Side-chain replacements in a minibinder against a bacterial UPF0102 protein

The target is the UPF0102 protein SAMN05661077_1857: MARTPAQRTGDAAEERALTHLRRQGGHRTVTRNFRAKGGEIDLITLEGEVLVFTEVRARADSGFGRPEETVGPRKQRRLIQAARAFLATHPEHAARFCRFDVVAVDGRDLRWIPDAFRLDATWS

The starting design is a 90-residue helical minibinder: MSKKLSKEFIKIAVEFTIAKNELRGKVRRLLEADEDSEEKRKKYKETLKKVKEFAKELLKLLEKGDEKGLKKLFEEFKKLVEEFEKWEKQ

In silico complex, binder last:
């Protein structure tokens, strides 16, 4: 069945984000739309040997210049939880170094924020 | 590569992965700040090299499925973290 307008907008933003990461960052695709209990990750890529978990934001909102407001603590915890699940089911990647990126797509504008928050929020 | 790993093995592997990324990230940011003495910068580079070596050994243990080796290596890594943090406070 046809996707909703919001889903088509999100899909297009993910395609633009992935293209940008590949062209500008040299990333290679590992998987897309990884789902786990408690969370989902839009893009999982490799930048060289570094495993990168990317959240793609496709909406224009007043908080765009405020990354912490658009990816608040609850969302960060959900992304970290999904990343933990990915590593648990893909141990071939467990030895890699990891980071979280955000890519915000607002119409024709694209902002890539590398290392937007840390994987380590809960370990200490 | 072995597909059947214990829940404990996987838990430790994930915890180790998180811990190594935390230390690496912290030390890289300290090194990039470029406001520290040459002695401190040398320590940061040495620590990053050690973290890289731990990651290589981690990979070997994951490929073998060696849970006892993984636990031992993680305990050694925790000591590296403690020693760095103790040194940093001086």
């Amino acid at each position: 069945m046809a996707r909703t307008p919001a889903q088509r907008t999100g899909d297009a933003a993910e395609e633009r984000a992935l293209t940008h990461l590949r062209r500008q960052g040299g990333h290679r695709t590992v998987t897309r739309n990884f789902r786990a209990k408690g969370g989902e990750i839009d893009l999982i890529t490799l930048e060289g040997e570094v495993l990168v978990f990317t959240e793609v934001r496709a909406r224009a909102d007043s908080g765009f210049g405020r990354p912490e407001e658009t990816v608040g603590p609850r969302k960060q915890r959900r992304l970290i939880q999904a990343a933990r699940a990915f590593l648990a089911t893909h141990p071939e990647h467990a030895a890699r170094f990891c980071r979280f990126d955000v890519v915000a797509v607002d119409g024709r504008d694209l902002r890539w924020i590398p290392d937007a928050f840390r994987l380590d929020a809960t370990w200490s | 590569m072995s597909k059947k790993l214990s829940k404990e093995f996987i838990k430790i592997a994930v915890e180790f992965t998180i811990a190594k990324n935390e230390l690496r990230g912290k030390v890289r940011r300290l090194l990039e700040a470029d406001e520290d003495s040459e002695e401190k910068r040398k320590k940061y580079k040495e620590t990053l090299k050690k973290v890289k070596e731990f990651a290589k050994e981690l990979l070997k243990l994951l490929e073998k499925g060696d849970e006892k080796g993984l636990k031992k290596l993680f305990e050694e890594f925790k000591k590296l973290v403690e020693e760095f943090e103790k040194w940093e406070k001086q």

The target site includes a helical stretch bearing R84, L87 and A88, a loop from A95 to F97 leading into a strand at C98, and a tail from D115 to W123. The binder's first helix runs across all three, while its second meets the loop. Structures and binding changes alike are computed, with nothing measured at the bench. Each step modifies the current lead, the best design so far, and every replacement is in the binder.

Step 1 is M1->L/I18->F. M1 grazes target E92, and I18, in the first helix, rests against target R84 and L119. The pair is predicted to strengthen binding and becomes the current lead. L1 makes no lasting contact, while F18 adds target I80, A83, L87 and W123. The ring probably fills this largely nonpolar patch better, though its effect is not isolated.

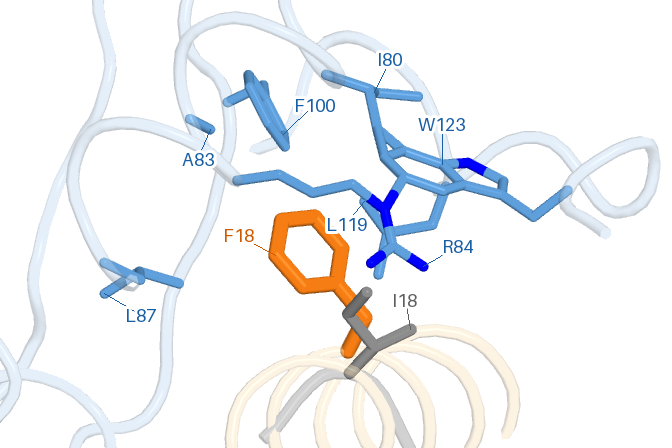
I18->F among target I80, A83, R84, L87, L119 and W123, with the old side chain gray, the new one orange and target residues blue. Throughout, dashed lines are the polar contacts of just the one model drawn; some don't hold up in repeat predictions, and the text doesn't count them.

Step 2 is K20->Y/V51->L. K20 hydrogen-bonds to the backbone of target A95 and R96, and both it and second-helix V51 touch target F97. Binding is predicted to weaken, so the lead stays. Y20 only brushes F97, and binder L51 and A55 lose their hold on it. Losing lysine's backbone bonds may loosen the grip on the whole loop.

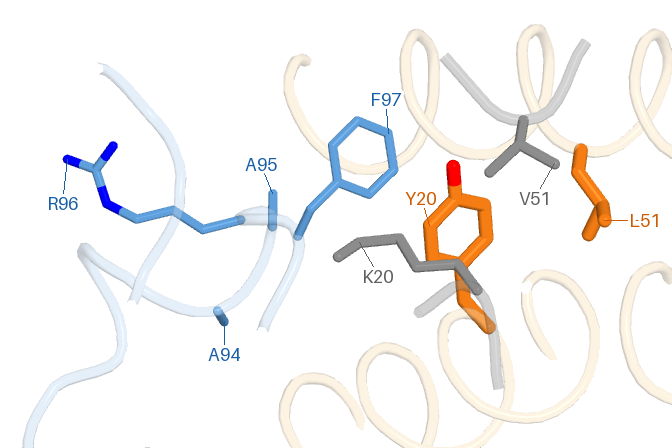
K20->Y/V51->L beside target A94 to F97.

Step 3 tries N21->F/V51->F. Both old residues contact target F97, and N21 also meets target L119 and hydrogen-bonds to the C98 backbone. The change is predicted to destabilize the complex greatly and is dropped. No reliable bound arrangement emerges. Phenylalanine cannot supply the amide's hydrogen bond, and two new rings may crowd the loop.

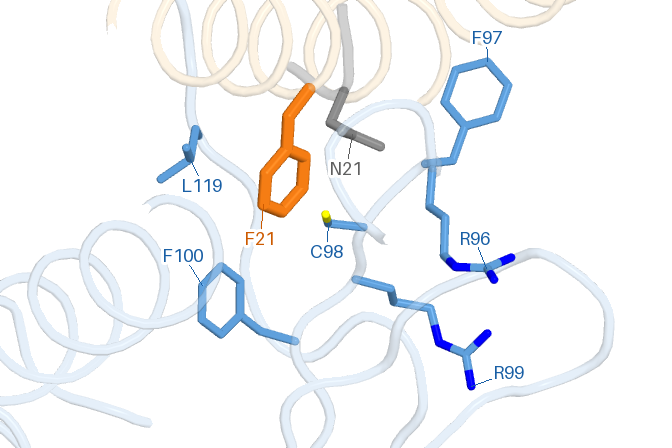
N21->F near target F97, C98 and L119.

In step 4, E22->I/V51->R replaces a glutamate lying against target L119 and the valine on target F97. Predicted binding is far weaker, and neither replacement is kept. The binder's placement becomes uncertain, perhaps because a long, charged arginine suits the nonpolar contact at 51 poorly.

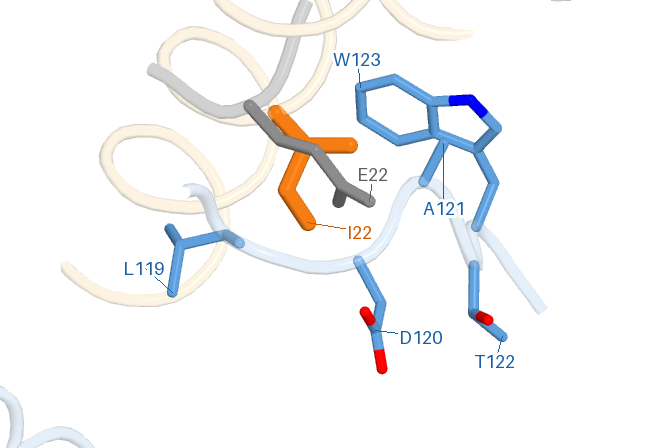
E22->I beside target L119 to W123.

Step 5 is K26->R/A55->S. K26 has no regular partner, and A55 touches target F97. Predicted binding is about unchanged, so the lead stands. R26 skims target R118, while S55 keeps F97 and hydrogen-bonds to the target A95 backbone. The new bond may only repay the cost of taking a hydroxyl out of water.

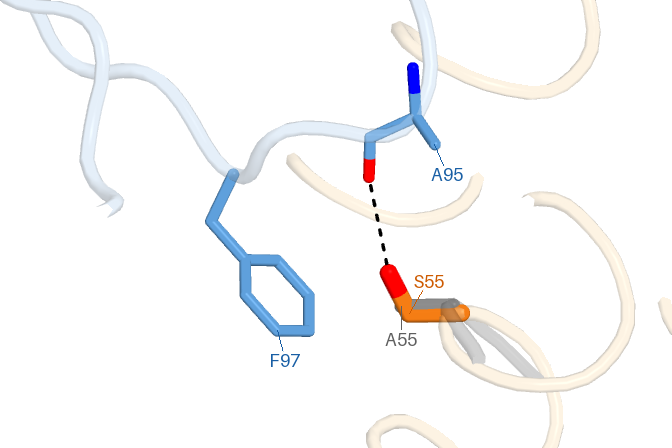
A55->S with target A95 and F97.

Step 6, F18->Y/L62->P, alters the ring in the nonpolar patch and a second-helix leucine touching target A94 and A95. It is predicted to weaken binding sharply and is set aside. The new contacts cannot be trusted, but proline could disrupt the helix, and tyrosine could bury an unpaired hydroxyl.

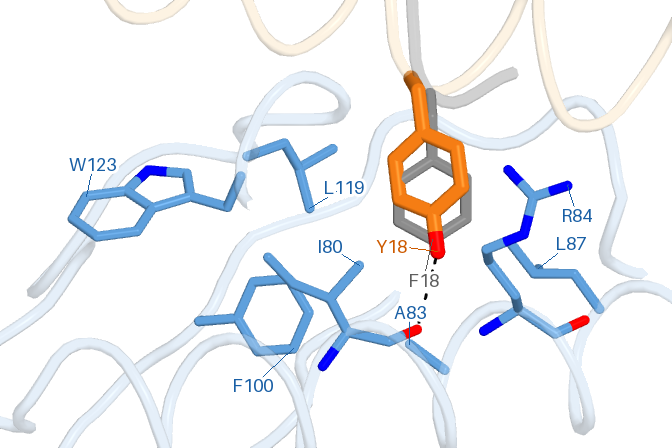
F18->Y among target I80, A83, L87 and F100.

Step 7 makes N21->Q/V51->W, changing the amide bonded to target C98 and the valine against target F97. A large destabilization of the complex is predicted, and the lead is retained. With no dependable structure the cause is unclear, although tryptophan's bulk is a much greater change than one extra methylene in glutamine.

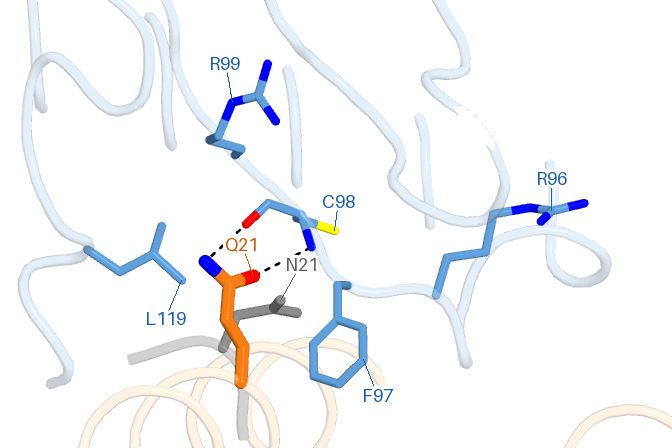
N21->Q near target F97, C98, R99 and L119.

Step 8 is F18->M/D34->N. F18 spans the patch around target L87, while D34 sits in a loop without a steady partner. The complex is predicted to be about as stable, and the lead keeps F18. N34 stays free, M18 touches only target R84 and L119, and binder V81 gains target W123. A flexible nonpolar chain can apparently stand in for the ring.

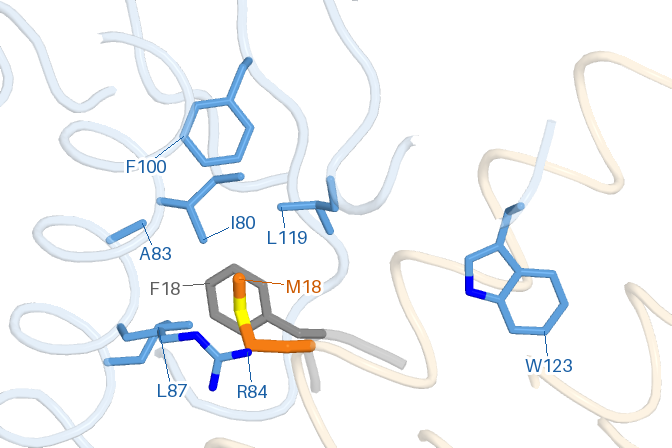
F18->M among target R84, L87, L119 and W123.

In step 9, R29->N/V51->Y changes a first-helix arginine that grazes target R118 and the valine on target F97. This is predicted to weaken binding severely and is discarded. The binder finds no convincing placement. Every aromatic tried at 51 has accompanied a large loss, suggesting limited room, though each came with another replacement.

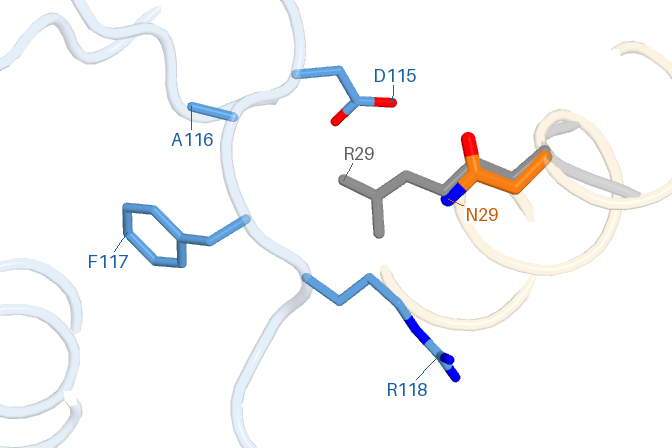
R29->N, laid onto the earlier design's pose, near target D115 and R118.

Step 10 tests V14->D/L59->W. V14 nestles against target R84, L87 and A88, and L59 against target A95. The pair is predicted to destabilize the complex heavily, leaving the lead in place. No trustworthy contacts remain to inspect. Aspartate may bury a charge against nonpolar side chains, and tryptophan may not fit.

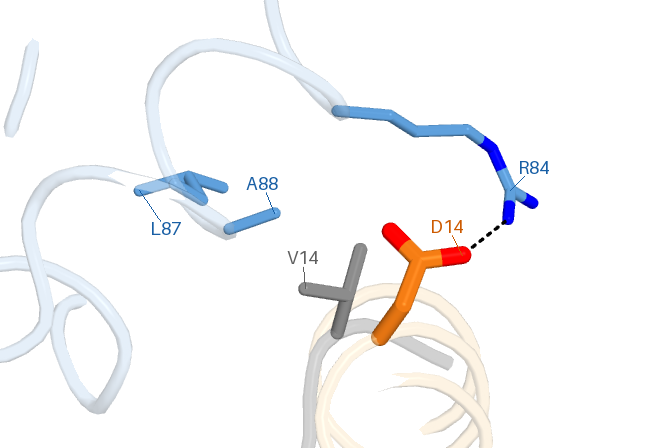
V14->D facing target R84, L87 and A88.

Step 11 is I10->V/R24->P, at first-helix residues touching target A88 and F97, respectively. Weaker binding is predicted, and both are dropped. Each new residue keeps its partner, but binder K20 loses its packing on F97 and binder L62 loses target A95. Proline may distort the helix enough to shift these contacts.

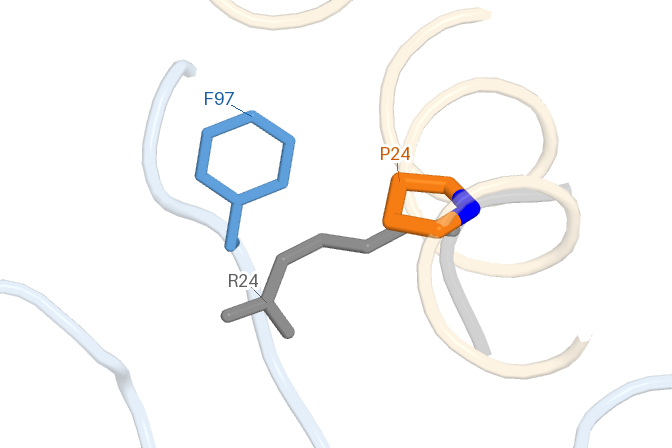
R24->P next to target F97.

Step 12 combines N21->Q/E22->F. Both old residues touch target L119, and N21 also meets target F97 and bonds to the C98 backbone. The combination is predicted to stabilize the complex and becomes the current lead. Q21 preserves the backbone bond, F22 lies on target D120 and A121, and binder A19 gains target W123. Keeping an amide while covering more of the tail plausibly helps. In hindsight, W51 is the likelier culprit in step 7.

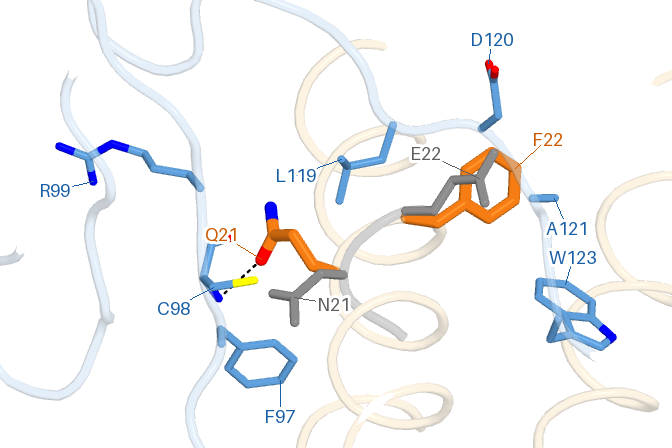
N21->Q/E22->F with target C98, L119, D120, A121 and W123.

Step 13 is R29->M/F74->L. In this lead, R29 forms a salt bridge with target D115 and lies against the like-charged R118, while third-helix F74 touches target W123. The change is predicted to weaken binding and is not adopted. M29 hardly reaches R118, and L74 has no stable contact. Either the lost charge pair or the lost aromatic packing could be responsible.

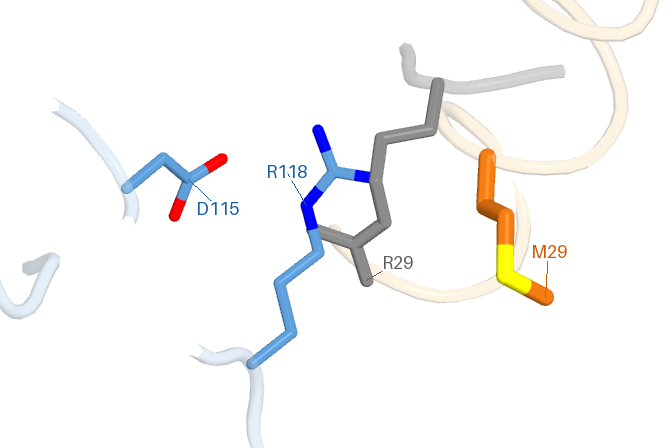
R29->M near target D115 and R118.

Step 14, S2->P/F9->M, changes residues in the opening loop and first helix, neither in sustained contact with the target. It is predicted to strengthen binding, and both are carried forward. The new residues also stay off the target, and binder F18 and L62 even shed some packing, so the contacts do not explain the gain.

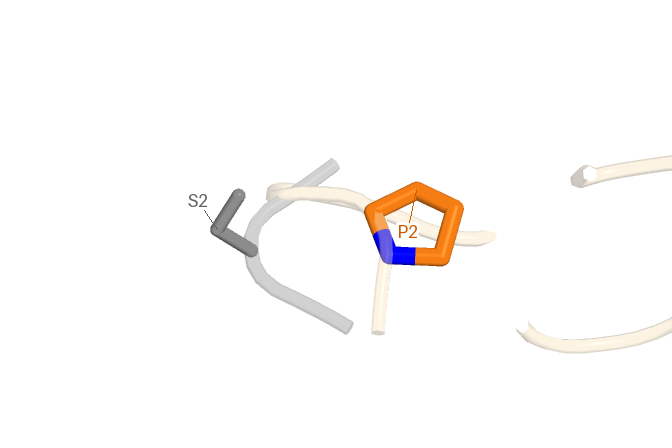
S2->P, with the old binder laid onto the new pose and no target residue near enough to draw.

Step 15 tries V14->S/L62->F. V14 sits against target R84, L87 and A88, while L62 now only skirts target A94 and A95. Predicted binding weakens greatly, so the lead holds. The bound geometry is unresolved. As in step 10, a polar residue at 14 may sacrifice nonpolar packing, though the ring at 62 could also clash.

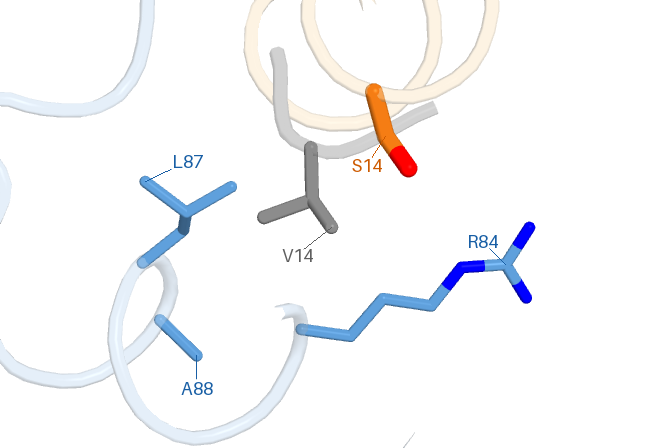
V14->S facing target R84, L87 and A88.

Step 16 is V51->L/L58->Q, at second-helix residues resting on target F97 and A95, respectively. The pair is predicted to stabilize the complex and gives the new current lead. Both keep their partners, and binder K20 gains a hydrogen bond to the A95 backbone, suggesting a better-seated loop. Since leucine is acceptable at 51 here, Y20 is the more probable problem in step 2.

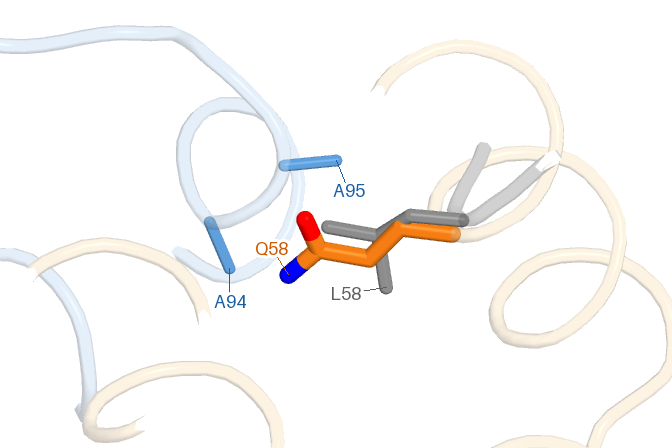
L58->Q beside target A94 and A95.

Step 17 makes T17->Y/K20->T. T17 hydrogen-bonds to the backbone of target A94, and K20 to that of A95 while touching target F97. The result is predicted to destabilize the complex markedly and is rejected. No credible binding mode appears. Tyrosine is probably too large, and threonine too short, to reproduce those bonds.

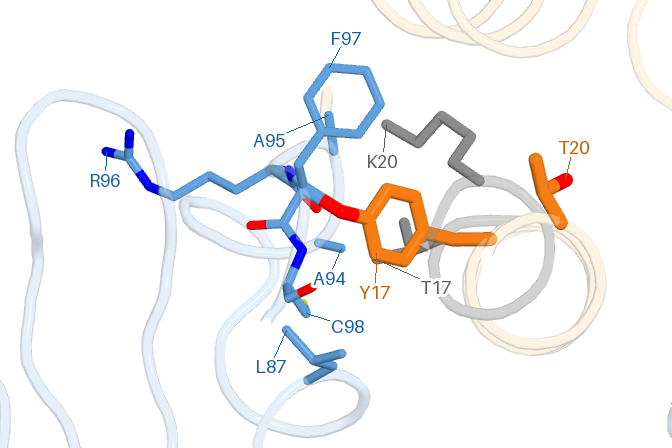
T17->Y/K20->T near target L87 and A94 to C98.

The best design overall comes from step 16 and is predicted to bind far more strongly than the start. It carries M1->L/S2->P/F9->M/I18->F/N21->Q/E22->F/V51->L/L58->Q: LPKKLSKEMIKIAVEFTFAKQFLRGKVRRLLEADEDSEEKRKKYKETLKKLKEFAKEQLKLLEKGDEKGLKKLFEEFKKLVEEFEKWEKQ

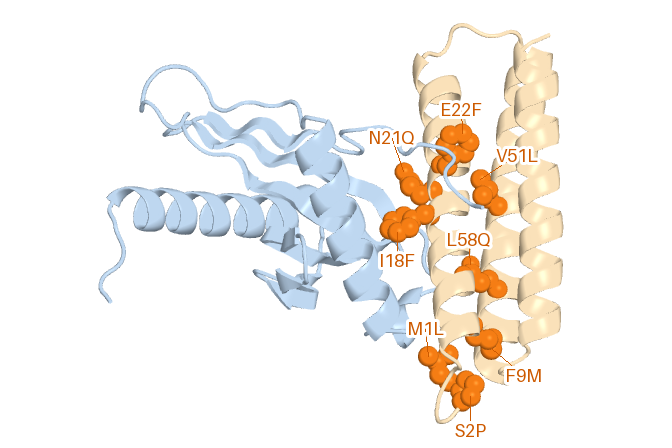
The final complex, with the target pale blue, the binder pale orange and side chains that differ from the start as orange spheres.

The predictions favor a binder whose first helix carries most of the interface. Against the target's helical patch, they favor nonpolar side chains: valine at binder position 14 and phenylalanine at 18, with methionine comparable. Along the target's loop and strand, they favor hydrogen-bonding residues: T17, K20 and an amide at 21, which in the final model bonds to target D115. The tail appears to suit binder F22 and F74 against its W123, and binder R29 opposite its D115. On the second helix, small to medium side chains at 51 and 55 fit around target F97.

The predictions disfavor aromatics or arginine at 51, polar residues at 14, proline within the helices, and loss of the hydrogen bonds to the target backbone. Because the replacements came in pairs, each of these single-position preferences remains an inference.